# A nanobody interface with a phage tail assembly chaperone

The starting design was a nanobody (VHH) set against a largely helical surface of its target, a tail assembly chaperone from Caudoviricetes.

Target sequence: MATAPKANATRAKWAEFFAEEYPDVDTDDMGRPDMVSVHKLRTSGSPADSETTGSAGSNGGEIDYRPPTLDDVPEDLRFSTDTGEDREVERMAFAMDGTPFWLYRPSDAALTLYTNQLLSDNPQQRTNAMVMLVQQAVDASGLMYLQERVTDRANNFDDGLYGRVVAAVLNRWGDDTAASKFAQAEKVEAMNRKQRRAAAKAKK

Starting nanobody: QLQLVESGGGLVQAGGSMRLSCAASGSDDIYIRGWHRQAPGKQRELVAAIVFKLTKIDDSVKGRFTISRDNTKNTVYLQMNSLKVEDTAVYYCARFDLSPSLSEYWGQGTQVTVSS

Computed backbone of the complex, before any changes:
Amino acid sequence: MATAPKANATRAKWAEFFAEEYPDVDTDDMGRPDMVSVHKLRTSGSPADSETTGSAGSNGGEIDYRPPTLDDVPEDLRFSTDTGEDREVERMAFAMDGTPFWLYRPSDAALTLYTNQLLSDNPQQRTNAMVMLVQQAVDASGLMYLQERVTDRANNFDDGLYGRVVAAVLNRWGDDTAASKFAQAEKVEAMNRKQRRAAAKAKK
Amino acid sequence: QLQLVESGGGLVQAGGSMRLSCAASGSDDIYIRGWHRQAPGKQRELVAAIVFKLTKIDDSVKGRFTISRDNTKNTVYLQMNSLKVEDTAVYYCARFDLSPSLSEYWGQGTQVTVSS
């Protein structure tokens, strides 16, 4: 009797659950949202679930908790998240305690979002950004290894590892952010002023 | 032990320029370096920060202040141009470690006074 994953759990967690509870379902072509939907269908058969929602009236101002359908969504609130163009997946290898793992280039959105937070004056935002960049970049097996290390009761985990991983990610891909491009332009402008002064005074 | 040493402060006339320096001893884990300032009777506020190639400049000083780093000297600079009287404050350099432990290191501060 497997316990169902939370709706926001990884595809891998949902696939493991489906292999155990629904071995008749081929999950190769299914994403996490598909598996969540199929699970809801397999578990919704109670007359109370279906008929109660169909007869619900106003309850002294309480919000109806039924999931919305697309018909509930106005056209001007139907957003697309997809640009329609894919970027090549970039990665590099790294190792923790002699075991190799992959670091993947975070999305442009993740790089922009979390590098801005790294520069925040709020220490909690800096910590969150660092953790989120690690979670975006490190492969699934590497994240599992980190979790085992963090929870080790020997209390010998060097939490500076997070900073070293973030440094590797930003050293390789940090130049691609809007903030990095702006900072580079400011540096070039400052260098040009300095070089113009030096050229006016001397040849070399 | 890590120490942060500020230099370069002092008195300057409005419209002038000044460069602050912050050298750090022990260099292996310094990723976020920055400058904060505290005017009399006010809370300390971020002026500029740098991590690797990424910088942030507070909007109140954007276009006038520039942050830079020399990795060979483990030193961070704040170039302040077109100084205004409202820039008068004690300027602190800072280092924030990139770790969940949230280690913060602060210099002793250097006074910058801008006269009209």

Residues were numbered sequentially along each chain, not by an antibody convention. All structures, gains, losses and neutral effects described here were computational estimates rather than measurements.

In the nanobody's CDR2, V51 and K56 rested on target L119, F52 lay against A167 and L170, and K53 formed a salt bridge with D175. CDR3 reached target D159, Y162 and G163, while its F96 and E104 met R126. Framework residue H36 added a hydrogen bond to target D121. Every swap was made in the nanobody, and each variant was built on, and compared with, the best design so far.

## Contacts around target L119 and G163

The first variant combined I32V and K56L. I32, in CDR1, had grazed target L118 and R126, and K56 had leaned on L119. In silico, the pair lowered affinity and was discarded. The variant could not be placed reliably on the target, so its contacts offered no explanation.

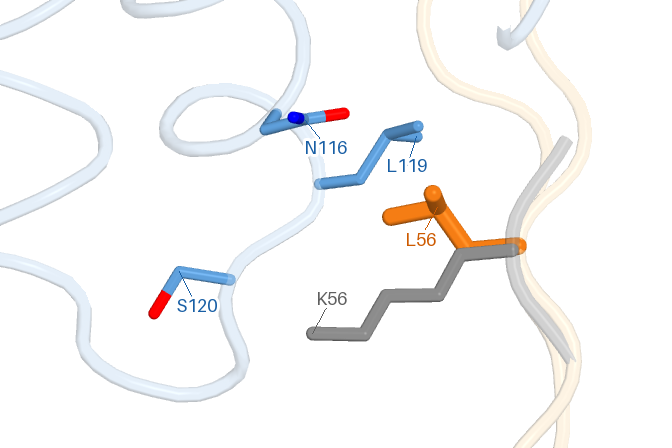
K56L, overlaid on the earlier pose near target N116, L119 and S120, with the old side chain in gray, the new one in orange and target residues in blue. Each close-up shows one of several predicted models, with close polar atoms joined by dashes; the discussion ignores those that don't recur across predictions.

L98P and P100A altered CDR3, where L98 had shared a backbone hydrogen bond with target G163 and P100 had touched M130, D159 and Y162. The variant was predicted to be a worse binder, and its orientation was uncertain. Proline lacks a backbone NH and restricts the chain, so moving it may have disturbed the pairing with G163.

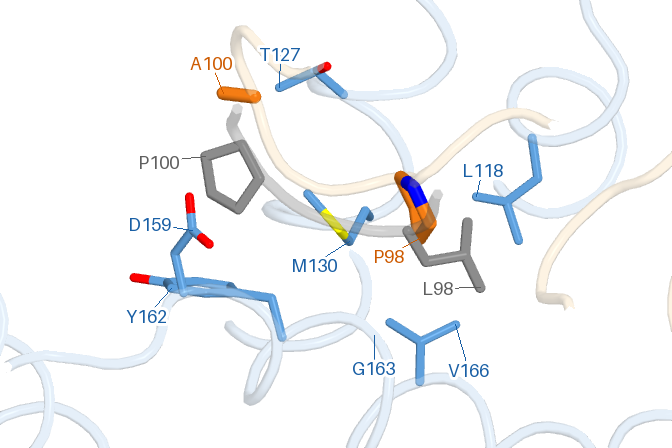
L98P and P100A, overlaid on the earlier pose near target M130, D159, Y162 and G163.

## CDR2 and the salt bridges

L54Y replaced a leucine that had contacted target T115 and S180. The swap left the modelled complex about as stable as before and was not kept. Tyrosine retained T115 and met G174, hydrogen bonding to its backbone. That bond may only have repaid the cost of taking the hydroxyl out of water.

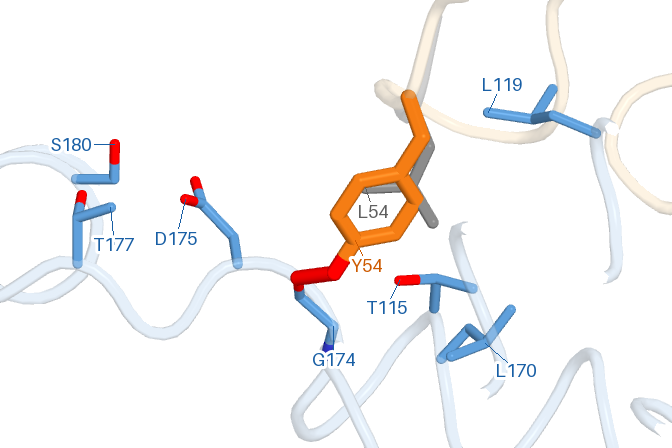
L54Y beside target T115, G174 and S180.

L102E and E104D changed a leucine lying on target P123 and the glutamate paired with R126. The variant's predicted affinity decreased, and the starting design stood. No dependable structure emerged, although the shorter aspartate or the added negative charge could have been responsible.

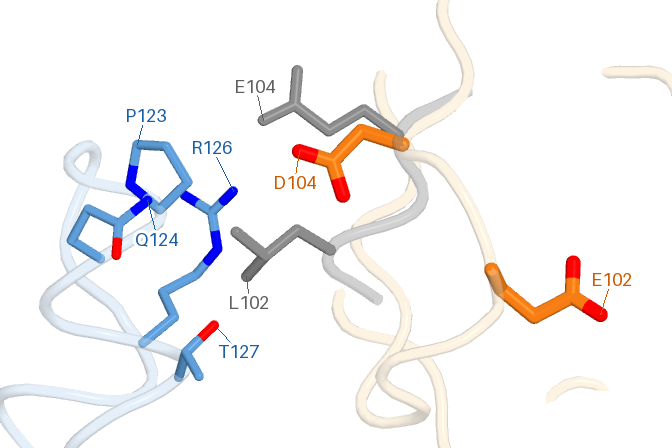
L102E and E104D, overlaid on the earlier pose near target P123 and R126.

K53R and L102G changed the lysine paired with target D175 and removed the side chain resting on P123. Our calculations indicated that they strongly favored complex formation, and both were carried forward. R53 kept the salt bridge and added a hydrogen bond to the backbone of target N171. G102 made no lasting contact, but neighboring S101 gained a hydrogen bond to target D159. Either arginine's reach or a more flexible CDR3 might have helped.

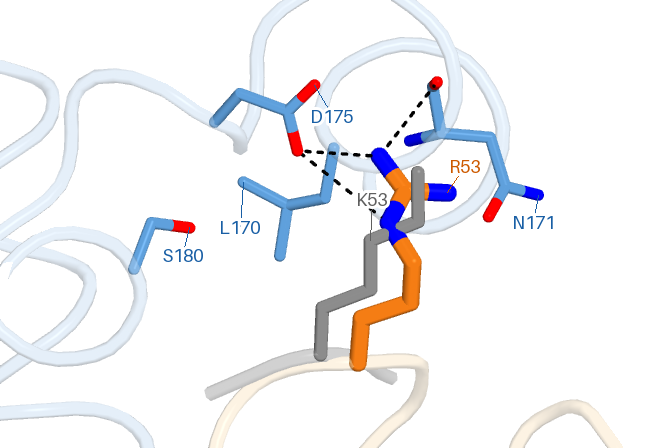
K53R beside target L170, N171 and D175.

## Along the target surface from G163 to G174

I30V shortened a CDR1 residue in contact with target A167. Predicted recognition roughly equaled that of the best design so far, so isoleucine stayed. Valine touched both G163 and A167, and nanobody R53 gained a hydrogen bond to N171. Either small branched side chain appeared to fit.

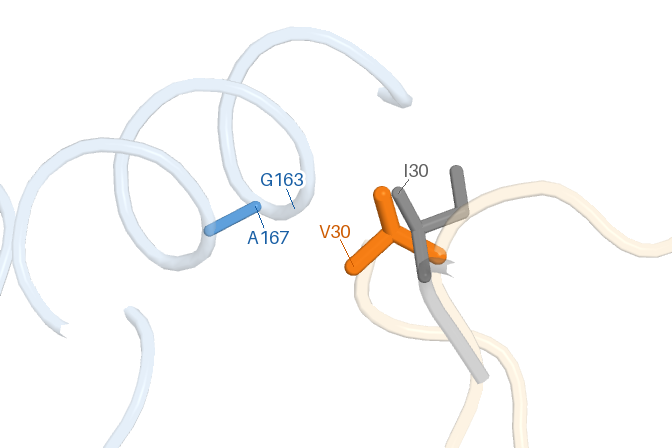
I30V beside target G163 and A167.

The next variant carried L54K, L98R and P100T. In the best design so far, L54 lay against target T115, L170 and T177, L98 against L118, M130 and G163, and P100 against D159 and Y162. In silico, affinity fell sharply, and the swaps were dropped. No reliable pose was found, but placing positive charges against largely nonpolar surfaces was a plausible cause.

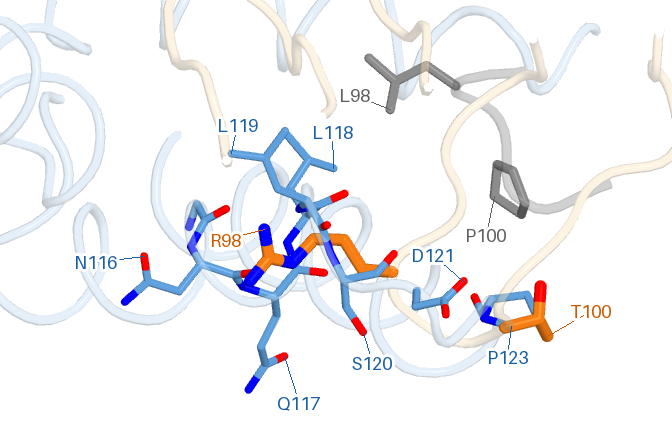
L98R and P100T, overlaid on the earlier pose, with target T115 through D121 and P123 drawn.

L54F alone replaced the same leucine against target T115, L170 and T177. It was predicted to be a better binder and became the best design so far. The ring contacted T115, L170 and G174, and nanobody V51 now reached L118. Phenylalanine probably covered this patch well without tyrosine's polar hydroxyl, although L54Y had been tested in an earlier background.

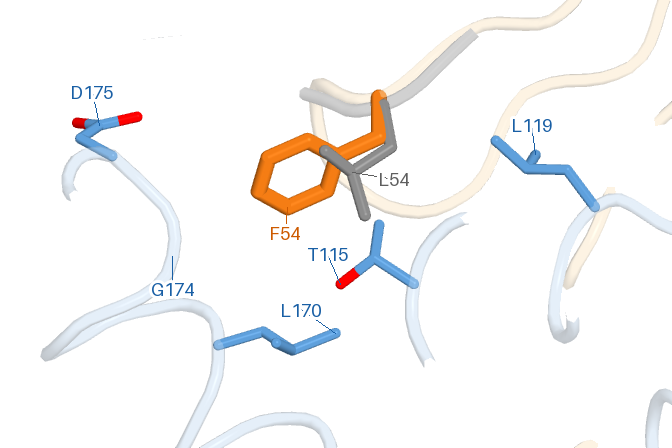
L54F near target T115, L170 and G174, with the previous binder overlaid on the new pose.

## CDR3 and the patch around target Y162

R33M, V51L and P100L changed all three CDRs. R33 had made no steady contact, V51 had touched target L118 and L119, and P100 had touched D159 and Y162. Together the swaps stabilized the modelled complex, and all were kept.

The nanobody shifted, with M33 still making no lasting contact and L51 retaining only L118. L100 held proline's contacts, reached target V150 and hydrogen bonded to D159 through its backbone. Nanobody I30 gained contact with G163 and A167, and I32 with L119, while R53 lost its bond to the N171 backbone. Leucine's nonpolar reach and free backbone NH offered a likely explanation, but P100L was never tested alone.

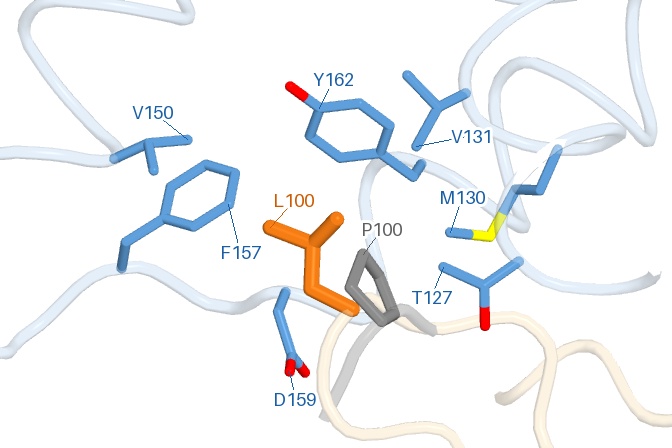
P100L among target M130, V150, D159 and Y162.

L98F, L100F and E104D came next. L98 had touched target L118 and bonded to the G163 backbone, L100 had met V150, D159 and Y162, and E104 had paired with R126. The variant's computed affinity decreased greatly, and it was set aside. In a shifted pose, D104 preserved the salt bridge, but F98 lacked the backbone bond, and F100 exchanged V150 for T127, M130 and V131. The rings may have been too bulky for the loop to seat as before.

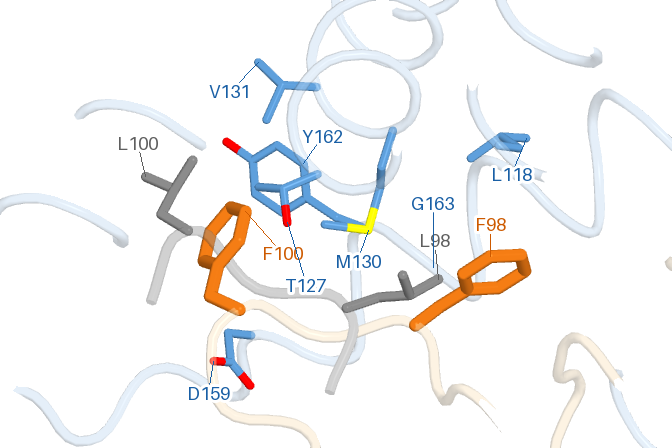
L98F and L100F among target L118, M130, D159, Y162 and G163.

L51Y, S99W and L100H replaced residues that had contacted target L118, D159 and the V150–Y162 patch, respectively. Our calculations indicated that they strongly disfavored complex formation, and none was kept. Crowding by the larger rings was possible, but there was no trustworthy structure in which to check it.

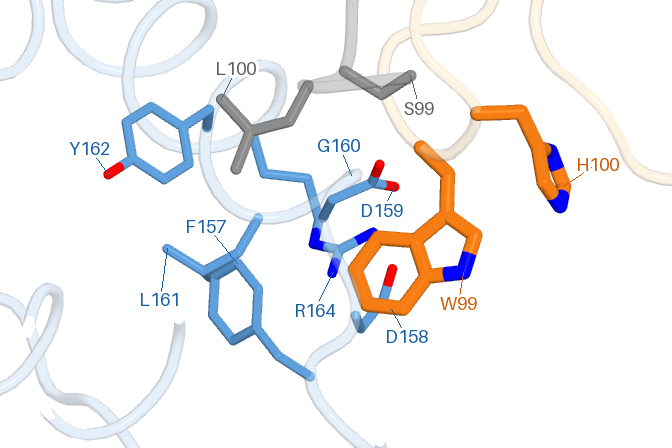
S99W and L100H, overlaid on the earlier pose near target F157, D159 and Y162.

L51I and L100D revisited the leucines facing target L118 and the V150–Y162 patch. Predicted recognition was far poorer than in the best design so far. The nanobody moved, I51 met L119 instead, and D100 held no steady contact. Hydrogen bonds from nanobody L98 and R53 to the backbones of G163 and L170 also disappeared. Aspartate was probably ill suited to a nonpolar site bordered by acidic D159, although L51I may have contributed.

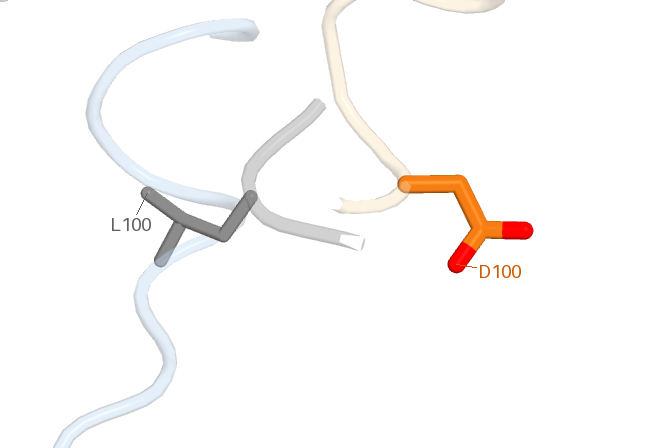
L100D, with the previous binder overlaid on the new pose and no target residue near enough to draw.

L98F was then made alone, replacing the leucine that touched target L118 and paired with the G163 backbone. In silico, it greatly lowered affinity, so leucine remained. Phenylalanine contacted L118, M130, G163 and V166, but the backbone bond was gone. Nanobody I30 also lost G163 and R164, and I32 lost L119. The ring apparently won its own contacts at the expense of the surrounding fit, and could have explained much of the earlier loss with L100F and E104D.

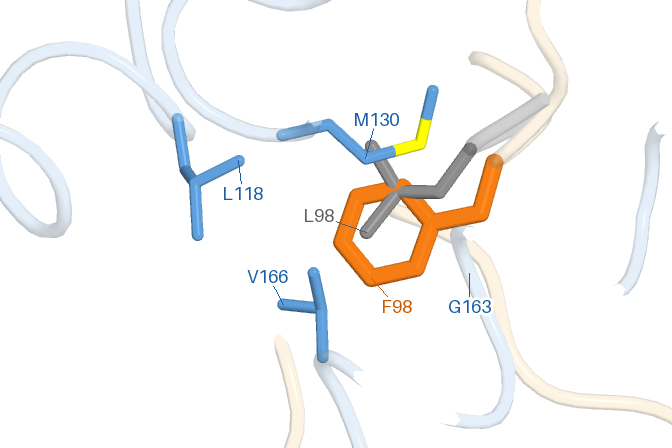
L98F among target L118, M130, G163 and V166.

## CDR1 and the neighboring loops

D28T and I30Y changed an aspartate with no steady contact and an isoleucine lying across target G163, R164 and A167. The variant was predicted to be a much worse binder and was discarded. T28 remained unengaged, Y30 kept only A167, and nanobody I32 lost L119. Tyrosine may have been too large to lie close to the helix.

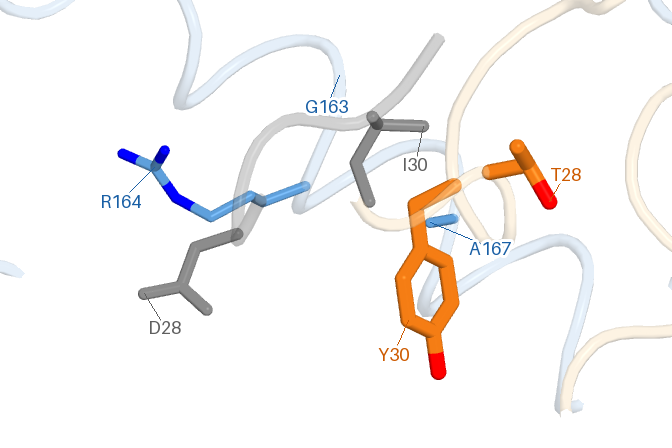
D28T and I30Y, with target G163, R164 and A167.

I30F, I50W and S101H altered the same helix contact, a residue that had just brushed target L119, and a serine whose backbone bonded to D159. They strongly destabilized the modelled complex and were not retained. H101 added contact and a hydrogen bond with D159, but F30 lost R164, W50 made no steady contact, and I32 again lost L119. This was consistent with a size limit at position 30, although the other swaps could also have been costly.

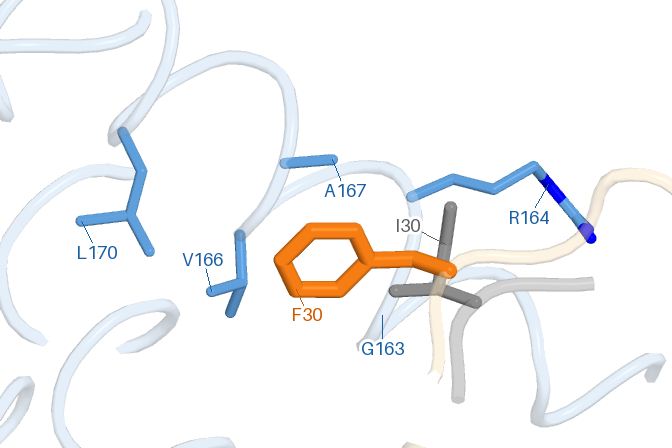
I30F beside target G163, R164 and A167.

I30V, R53K and S103K changed that isoleucine again, the arginine engaging target L170 and D175, and a serine without lasting contacts. The variant's predicted affinity was roughly maintained, and the best design so far stood. V30 preserved the helix contacts, and K103 stayed free. K53 kept the salt bridge without the bond to the L170 backbone, suggesting that charge mattered more here than arginine itself.

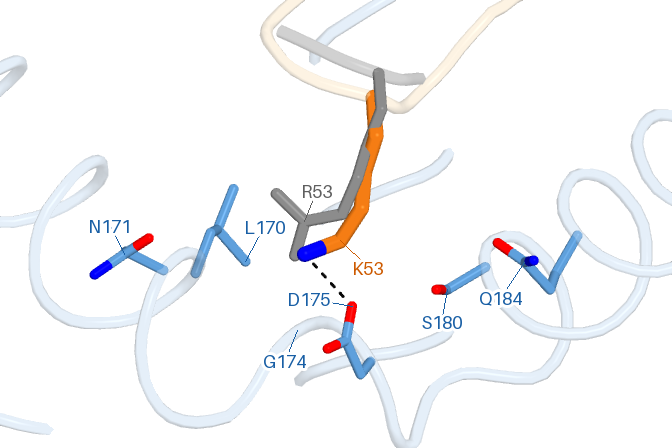
R53K beside target L170, N171 and D175.

F54Y and S99Y replaced the ring against target T115, L170 and G174 and the serine against D159. Our calculations indicated that the pair disfavored complex formation, and it was dropped. Y54 hydrogen bonded to the G174 backbone and traded T115 for T177, Y99 touched D159 and G160, and nanobody I30 lost G163. Tyrosine at position 54 again brought no evident benefit, but the loss could not be assigned to either swap.

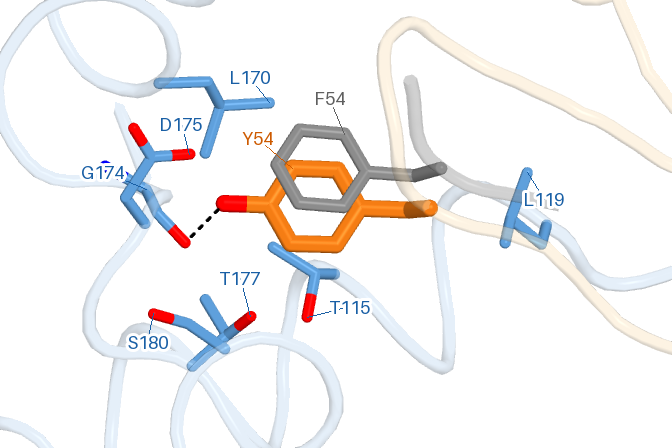
F54Y among target T115, L170, G174 and T177.

## What the target favored in a binder

The best design overall carried R33M, V51L, K53R, L54F, P100L and L102G. Its interface was modelled with confidence, and it was predicted to bind far better than the starting nanobody.

Final nanobody: QLQLVESGGGLVQAGGSMRLSCAASGSDDIYIMGWHRQAPGKQRELVAAILFRFTKIDDSVKGRFTISRDNTKNTVYLQMNSLKVEDTAVYYCARFDLSLSGSEYWGQGTQVTVSS

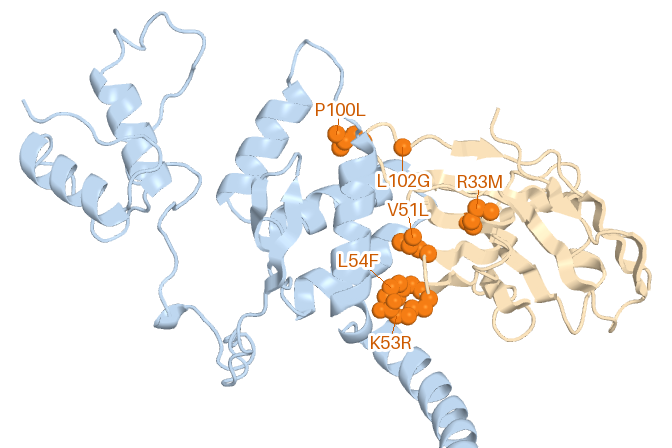
The final complex, with the target in pale blue, the nanobody in pale orange and side chains differing from the start as orange spheres.

The predictions favored nonpolar side chains matched in size to their sites: phenylalanine at nanobody position 54 against target T115 and L170, isoleucine or valine at 30 against A167, and leucine at 98 with its backbone bond to G163 intact. Leucine at 100, reaching V150 and Y162, and glycine at 102 were also favored, though only in combination with other swaps. Around these, the best designs kept a positive residue at 53 for target D175, glutamate at 104 for R126, and CDR3 hydrogen bonds to D159.

The clearest thing to avoid was phenylalanine at 98. With less certainty, because the swaps came in groups, the predictions also disfavored aromatic rings at 30 and 100, proline at 98, and charges at 54, 98 or 100. Extra bulk was favored where it left neighboring contacts in place, and disfavored where it cost the backbone pairing with G163 or loosened CDR1.